The target is a recombinase domain-containing protein from an unclassified Massilia, and the sequence used here may be just one domain of it.

Target sequence: MTKEITPKLAHFAAMNAIKIARADKFALSLQAQIEELKASELTPHQMAHELNERGYRTPRRHYWTYKSVQDVCARLDAITKTAVDTANAADATTSF

The site lies mainly along one target helix, where I5, L9, F12 and I20 offer nonpolar surface. Around them are the positive charges of target K8, K19, R22 and, from farther along the chain, R75.

The binder is an 81-residue minibinder with this starting sequence: SESILELLNELFYYMDEEDPEESFRKAEEIYAKILIKLDRVNDKTSIKIDKYLDKVVDAYFADDDEAYKKYKEKVKKVAAQ

Structure prediction before any mutation:
């Protein structure tokens, strides 16, 4: 790669990591609301409607859609899975 | 053997996804391919594409939707010539 290409790629990757961190933070800020709506057994479409009625918006200030609900749910699931996997690995190590 | 225009369309498809997780790694990979191809060709058109693509990327990370849409269209137009 040329010198110009490498700095551009490094910048792109660094800014992308910031966007992922913002998405994680946003998803966590809605975790309680999402868990409540899932406990009520709402579909993603019904969840989007309810979030919009309560005045919640996506990070870009758009109305919720079933896709944006699915995305935030998937992100919360991934965050939770990572936390569980880390805790399990730590427990396995300390068992000795 | 993908054209620059095809690669730009693929890049913008992944950049337009609202959830940047998996689309993000794909976008980075495609961006690298475009930069390498522009460097190899290195003609007046490629330099113009590189300039507009920089503006697209800057607008994207600045959350400037108006500039992002504007420069996406400009770079695609240049690449389609």
């Amino acid at each position: 790669m040329t010198k110009e290409i490498t700095p551009k790629l490094a910048h792109f990757a660094a800014m992308n990591a910031i966007k992922i961190a913002r998405a994680d933070k946003f998803a966590l800020s809605l975790q309680a609301q999402i868990e409540e709506l899932k406990a009520s057994e709402l579909t993603p479409h019904q969840m989007a409607h309810e979030l919009n009625e309560r005045g919640y918006r996506t990070p870009r200030r758009h109305y919720w859609t079933y896709k944006s609900v699915q995305d935030v749910c998937a992100r919360l699931d991934a965050i939770t899975k990572t936390a569980v996997d880390t805790a399990n690995a730590a427990d396995a190590t300390t068992s000795f | 053997s993908e054209s620059i225009l095809e690669l730009l369309n693929e890049l913008f498809y992944y950049m337009d996804e609202e959830d940047p997780e998996e689309s993000f790694r794909k976008a980075e990979e495609i961006y690298a391919k475009i930069l390498i191809k522009l460097d190899r060709v290195n003609d007046k058109t490629s330099i113009k594409i590189d300039k507009y693509l920089d503006k697209v990327v800057d607008a994207y990370f600045a959350d400037d939707d108006e500039a992002y849409k504007k420069y996406k269209e400009k770079v695609k137009k240049v690449a389609a010539q």

At the outset, the binder's second helix lays F24, Y31 and L35 along the nonpolar surface, while its third helix sets D50 and D54 against target K8. All complexes here are computer models, and the binding outcomes are predicted from them, not measured. Each mutant is made from, and compared with, the parent sequence, meaning the best design so far.

## Mutant 1

Here's what F24A/A27S/Y60D does to this binder: it raises predicted affinity. On binder helix 3, Y60 only rests against target K19, whereas D60 forms salt bridges with target K19 and R60. On helix 2, A24 keeps target N16 but gives up K19 and I20, and S27 stays on target F12. Better charge pairing plausibly outweighs the lost packing, though no mutation is tested alone. All three are carried forward.

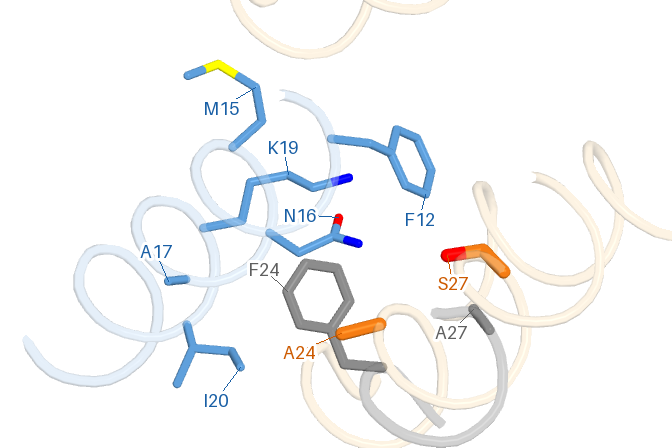
F24A/A27S near target F12, N16, K19 and I20, with old side chains gray, new ones orange and target residues blue. Only one of the repeated predictions is pictured each time, with dashes for its possible hydrogen bonds; some don't hold up in repeat predictions, and the text doesn't count them.

## Mutant 2

If the binder takes on S27V/D39L, its engagement with the target is expected to be impaired. Both helix 2 positions keep their partners, 27 on target F12 and 39 on target I5, so the more hydrophobic side chains reach nothing new. Elsewhere, binder D16 and E18 lose their hold on target R60, which may contribute, although other contacts form. The parent sequence stays.

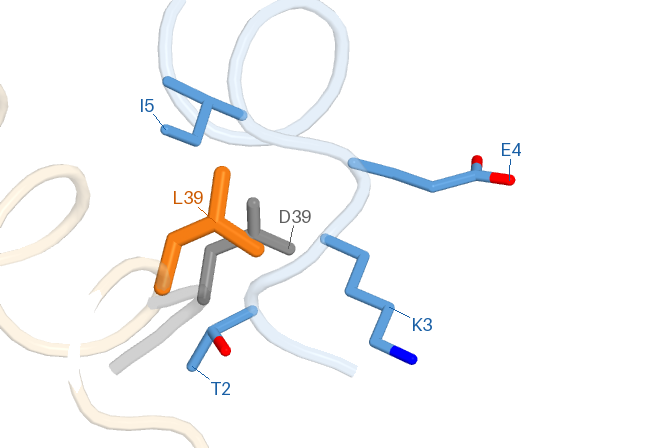
D39L beside target T2, K3, E4 and I5.

## Mutant 3

In the models, Y31D/L35I/I36L/F61A appears to compromise binding severely. The mutant cannot be placed reliably on the target, so only the old contacts offer clues. In the parent sequence, Y31 covers target K8, L9 and F12, L35 covers target I5, K8 and L9, and F61 meets target M15 and I18. Binder I36 only grazes target I5. Removing two aromatic rings and putting a charge against nonpolar surface probably undermines the interface. None of the four is kept.

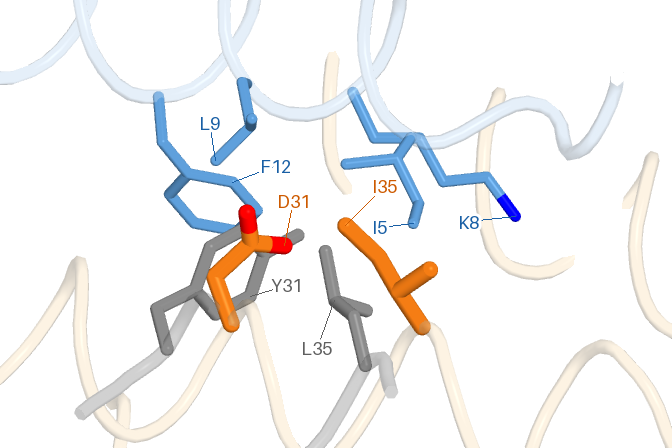
Y31D/L35I with target I5, K8, L9 and F12.

## Mutant 4

Following E18P/P20T/A32L/A67K, the target is predicted to be bound better than by the parent sequence. The loop before binder helix 2 changes partners: E18 lies at target T58, R60 and H62, while P18 sits against target D71. Binder T20 makes less contact with target I20 than proline does, and binder D19 now packs there and pairs with target K19. Binder D16 and E21 lose salt bridges.

Binder L32 offers target L9 a larger nonpolar side chain, and K67 on helix 4 has no lasting contact. The rearranged loop or the leucine could explain the gain. All four are carried forward.

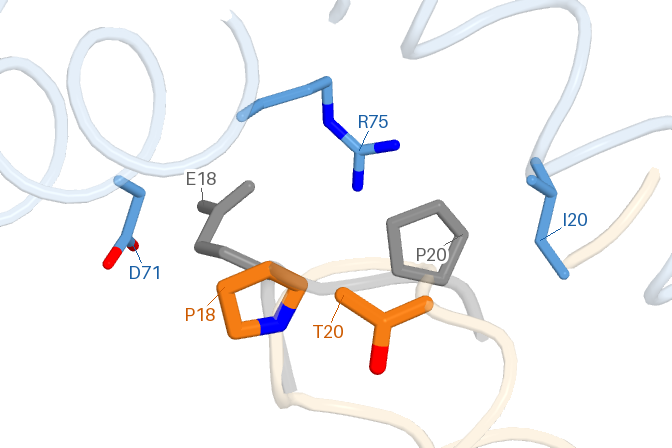
E18P/P20T near target I20, D71 and R75, with the old binder laid onto the new pose.

## Mutant 5

The D19K/D39K mutant is computed to bind the target worse. In the binder loop, lysine replaces the salt bridge to target K19 with two neighboring positive charges. On helix 2, K39 keeps target I5 but loses the aspartate's contact with target M1 and its hydrogen bonds to T2. Either charge reversal could be responsible, and both are dropped.

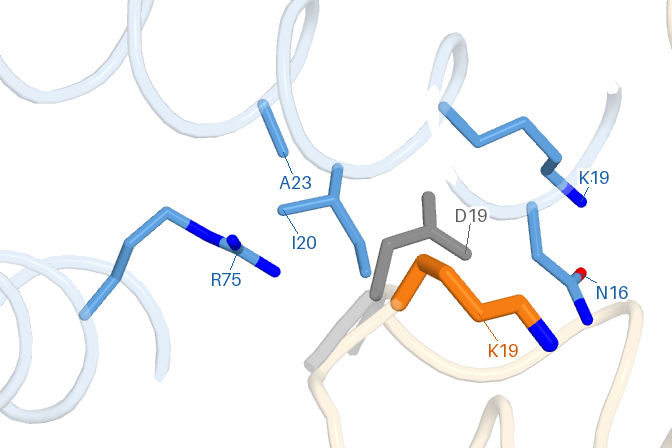
D19K among target N16, K19, I20 and R75.

## Mutant 6

The D19E/A24L/S46A mutant is expected to keep roughly the affinity of the parent sequence. Binder E19 extends to target A23 but no longer forms the salt bridge with target K19. Binder L24 adds target I20 to its contact with N16, and position 46 stays out of the interface. Extra packing may offset the lost charge pair. The parent sequence is retained.

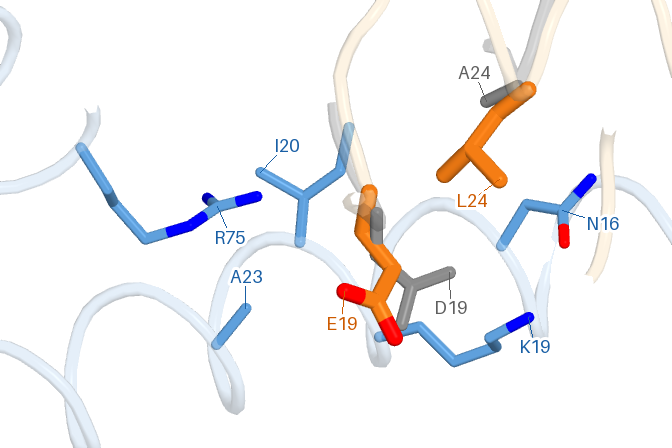
D19E/A24L with target N16, K19, I20 and A23.

## Mutant 7

Here's what L32M/D54E does to this binder: it leaves predicted affinity about unchanged. Binder M32 lies against target L9 as leucine does, one nonpolar side chain standing in for another. On helix 3, E54 loses the salt bridge to target K8, suggesting that this pair contributes little. Neither mutation is adopted.

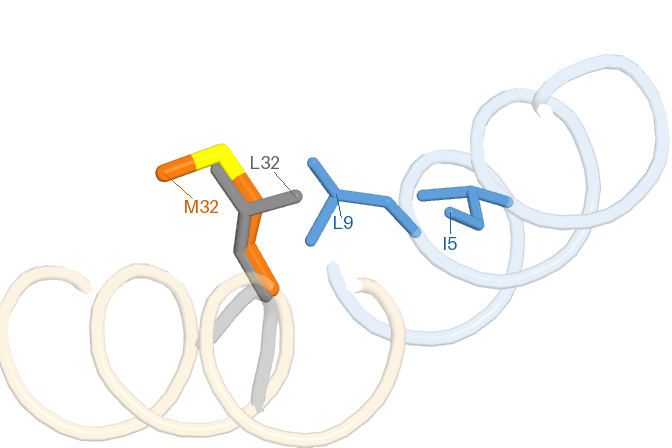
L32M next to target I5 and L9.

## Mutant 8

If the binder takes on E21P/E28W/D50H, its modeled engagement with the target is impaired. Binder W28 adds target L9 to its contacts with F12 and A13, but forfeits the glutamate's hydrogen bond to target N16. Binder H50 touches target K8 without the former salt bridge, and position 21 remains at the fringe. The lost polar contacts may matter, as may packing lost at binder M15, P18 and D39. The mutant is set aside.

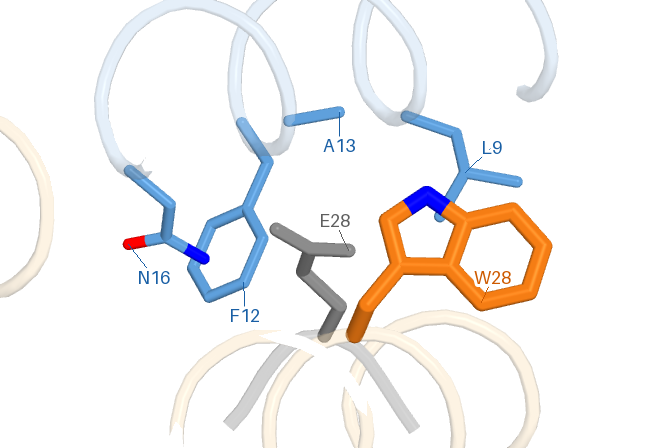
E28W with target L9, F12, A13 and N16.

## Mutant 9

By prediction, L35I/D50Y/D54E/D60F appears to be neutral. Binder I35 holds target I5 but releases K8, and Y50 leaves target K8 for M1, while E54 maintains a salt bridge to that lysine. Binder F60 still lies against target K19 but cannot form the aspartate's salt bridges. Binder D63 now pairs with target K19, which may compensate, along with new contacts from binder F61 to target F12 and N16. The parent sequence stands.

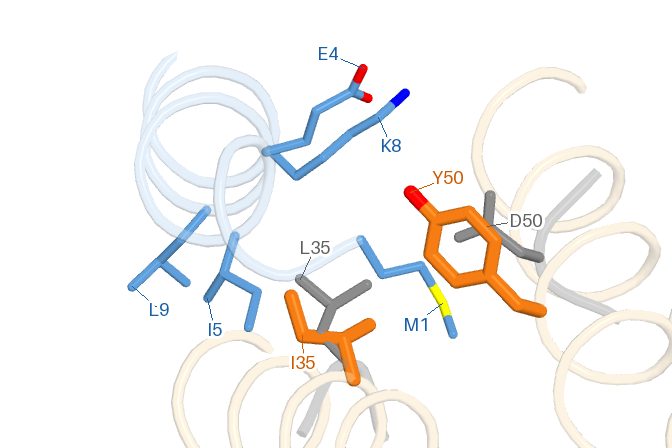
L35I/D50Y near target M1, I5, K8 and L9.

## Mutant 10

Following N42D/D54A, the target is predicted to be bound about as well as by the parent sequence. Binder loop residue D42 settles against target M1 as binder D39 loses that contact. Binder A54 no longer reaches target K8, again suggesting that this salt bridge is dispensable, perhaps because binder D50 also pairs with the lysine. Neither mutation is kept.

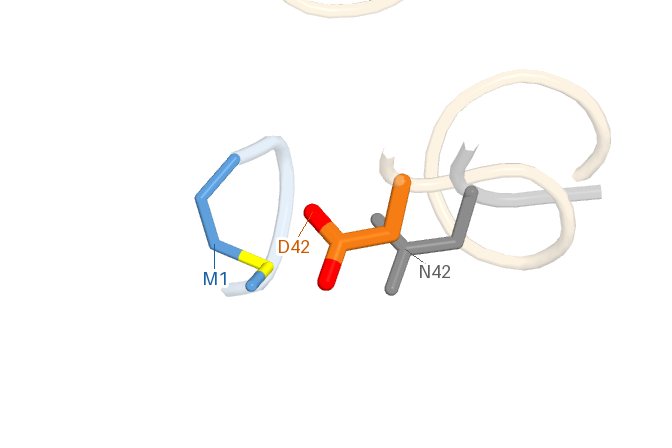
N42D beside target M1.

## Mutant 11

The V57F/D63S mutant binds the target better in the models. On binder helix 3, V57 touches target F12 and M15, whereas F57 concentrates on F12. In the following loop, S63 gives up a salt bridge with target R60, and elsewhere binder I47 gains contact with target M1. Packing between the two aromatic rings is a plausible source of the gain, but it cannot be separated from the serine's effect. Both are carried forward.

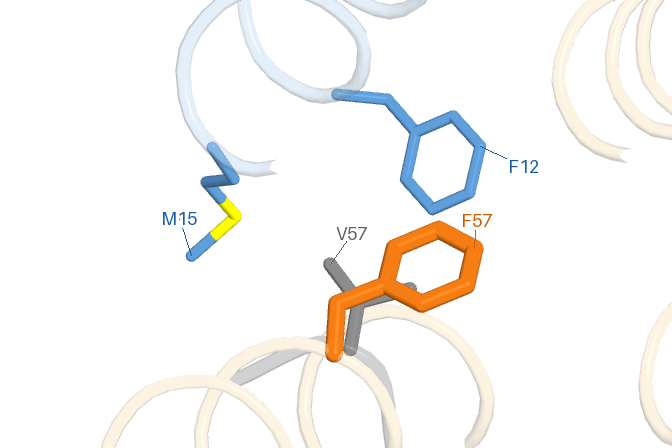
V57F with target F12 and M15.

## Mutant 12

The A24E/D60H mutant is predicted to lose affinity for the target. Binder H60 hydrogen-bonds to target K19 but lacks the salt bridges to K19 and R60, and binder D19 also loses its pairing with that lysine. Binder E24 reaches target I20, bringing a charge to a nonpolar side chain. Leaving target K19 without those acidic partners is a likely cost. The parent sequence stays.

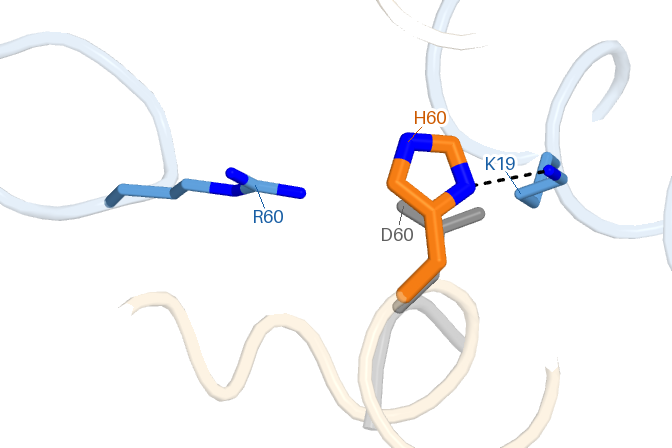
D60H with target K19 and R60.

## Mutant 13

Here's what E28H/L35A does to this binder: it sharply lowers predicted affinity. No dependable bound arrangement emerges. In the parent sequence, E28 lies across target F12 and A13 and hydrogen-bonds to N16, while L35 spans target I5, K8 and L9. Alanine is probably too short to fill the leucine's place, and histidine may not reproduce the glutamate's hydrogen bond. Both are discarded.

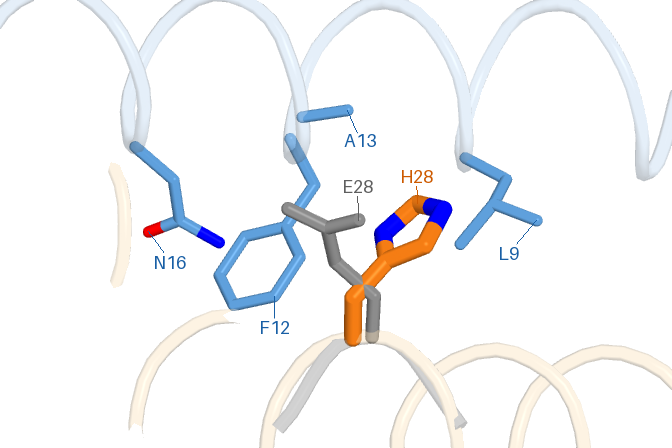
E28H near target L9, F12, A13 and N16, with the mutant laid onto the earlier design's pose.

## Mutant 14

If the binder takes on M15K/D19W/F57M, its engagement with the target is expected to be greatly impaired. Binder K15, on helix 1, still meets target F12 but brings a charge to the ring. Binder M57 touches target F12 and M15 without offering an aromatic face. Binder W19 adds contact with target N16 and loses the salt bridge to target K19. Since most contacts persist, poorer chemistry around target F12 may explain much of the drop. None is retained.

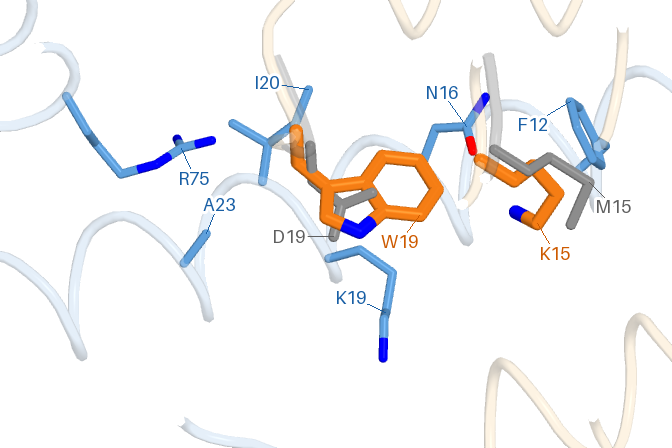
D19W/M15K among target F12, N16, K19 and I20.

## Mutant 15

In the models, I36K/D39Q appears to be neutral. Binder position 36 only brushes target I5 with either side chain, and Q39 rests on I5 as the aspartate does. This end of helix 2 seems to tolerate some polar substitutions, with no strict need for a negative charge at 39. The parent sequence is unchanged.

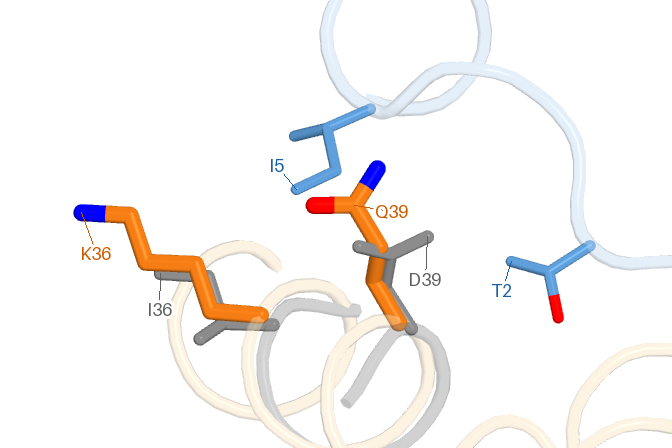
D39Q/I36K beside target T2 and I5.

## Mutant 16

Following T20S/D60Y/S63D/D65P, the target is predicted to be bound worse than by the parent sequence. Binder Y60 loses the salt bridges to target K19 and R60. On helix 4, P65 loses another to target R60, plus a hydrogen bond to H62. Binder D63 contacts target R60 through packing and a backbone hydrogen bond, and binder S20 stays peripheral. Reduced charge pairing is the likeliest explanation, although binder F61 also shifts off target I18 and R22. The mutant is dropped.

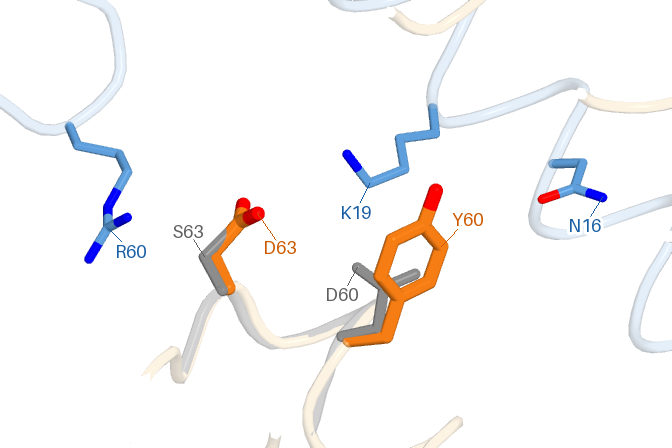
D60Y/S63D near target N16, K19 and R60, with the old binder laid onto the new pose.

## Mutant 17

The A24F/Y31P mutant is computed to bind the target far worse. Its position on the target is too uncertain to read contacts from. Proline removes the binder ring that covers target L9 and F12, and probably distorts helix 2 because it cannot donate a backbone hydrogen bond. Binder F24 adds bulk where alanine meets target N16, but the starting design accommodates it, making proline the stronger suspect. Neither is kept.

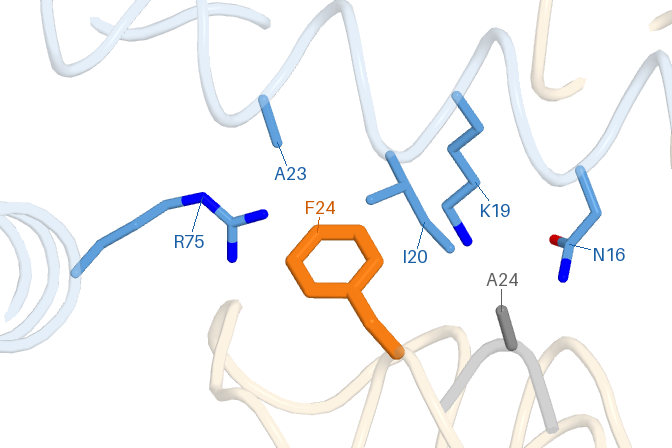
A24F with target N16, K19, I20 and A23.

## The final design and what the target wants

The best design overall is mutant 11, which carries E18P/P20T/F24A/A27S/A32L/V57F/Y60D/D63S/A67K relative to the start. It is predicted to bind far better than the starting design, and its interface is modeled with confidence.

Final sequence: SESILELLNELFYYMDEPDTEESARKSEEIYLKILIKLDRVNDKTSIKIDKYLDKVFDADFASDDEKYKKYKEKVKKVAAQ

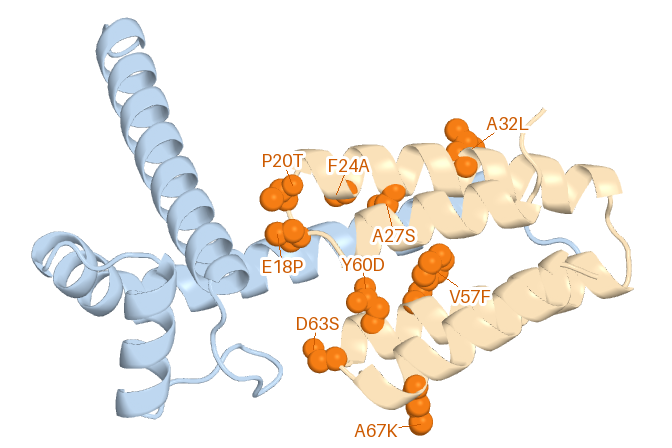
The whole final complex, with the target pale blue, the binder pale orange and side chains that differ from the start as orange spheres.

The predictions favor a binder that covers target I5, L9 and F12 with sizable nonpolar or aromatic side chains. Binder Y31, L32 and L35 supply these from helix 2, M15 and F57 close around target F12, and F61 extends the cover to target M15, I18 and R22. Binder E28 adds packing and a hydrogen bond to target N16.

They also favor acidic partners for target K19 and R60, provided by binder D19, D60 and D65, although the aspartate at 60 is replaceable in one mutant where another acid takes up K19. Binder positions 36, 42, 46 and 54 tolerate the substitutions seen in neutral mutants, as do 24 with leucine, 32 with methionine and 35 with isoleucine.

Because every mutant combines mutations, the cautions are inferences. The predictions disfavor proline or aspartate at binder position 31, cutting 35 or 61 down to alanine, a ring at 28, lysine at 15 or 19, and stripping acids from around target K19 and R60 without replacement.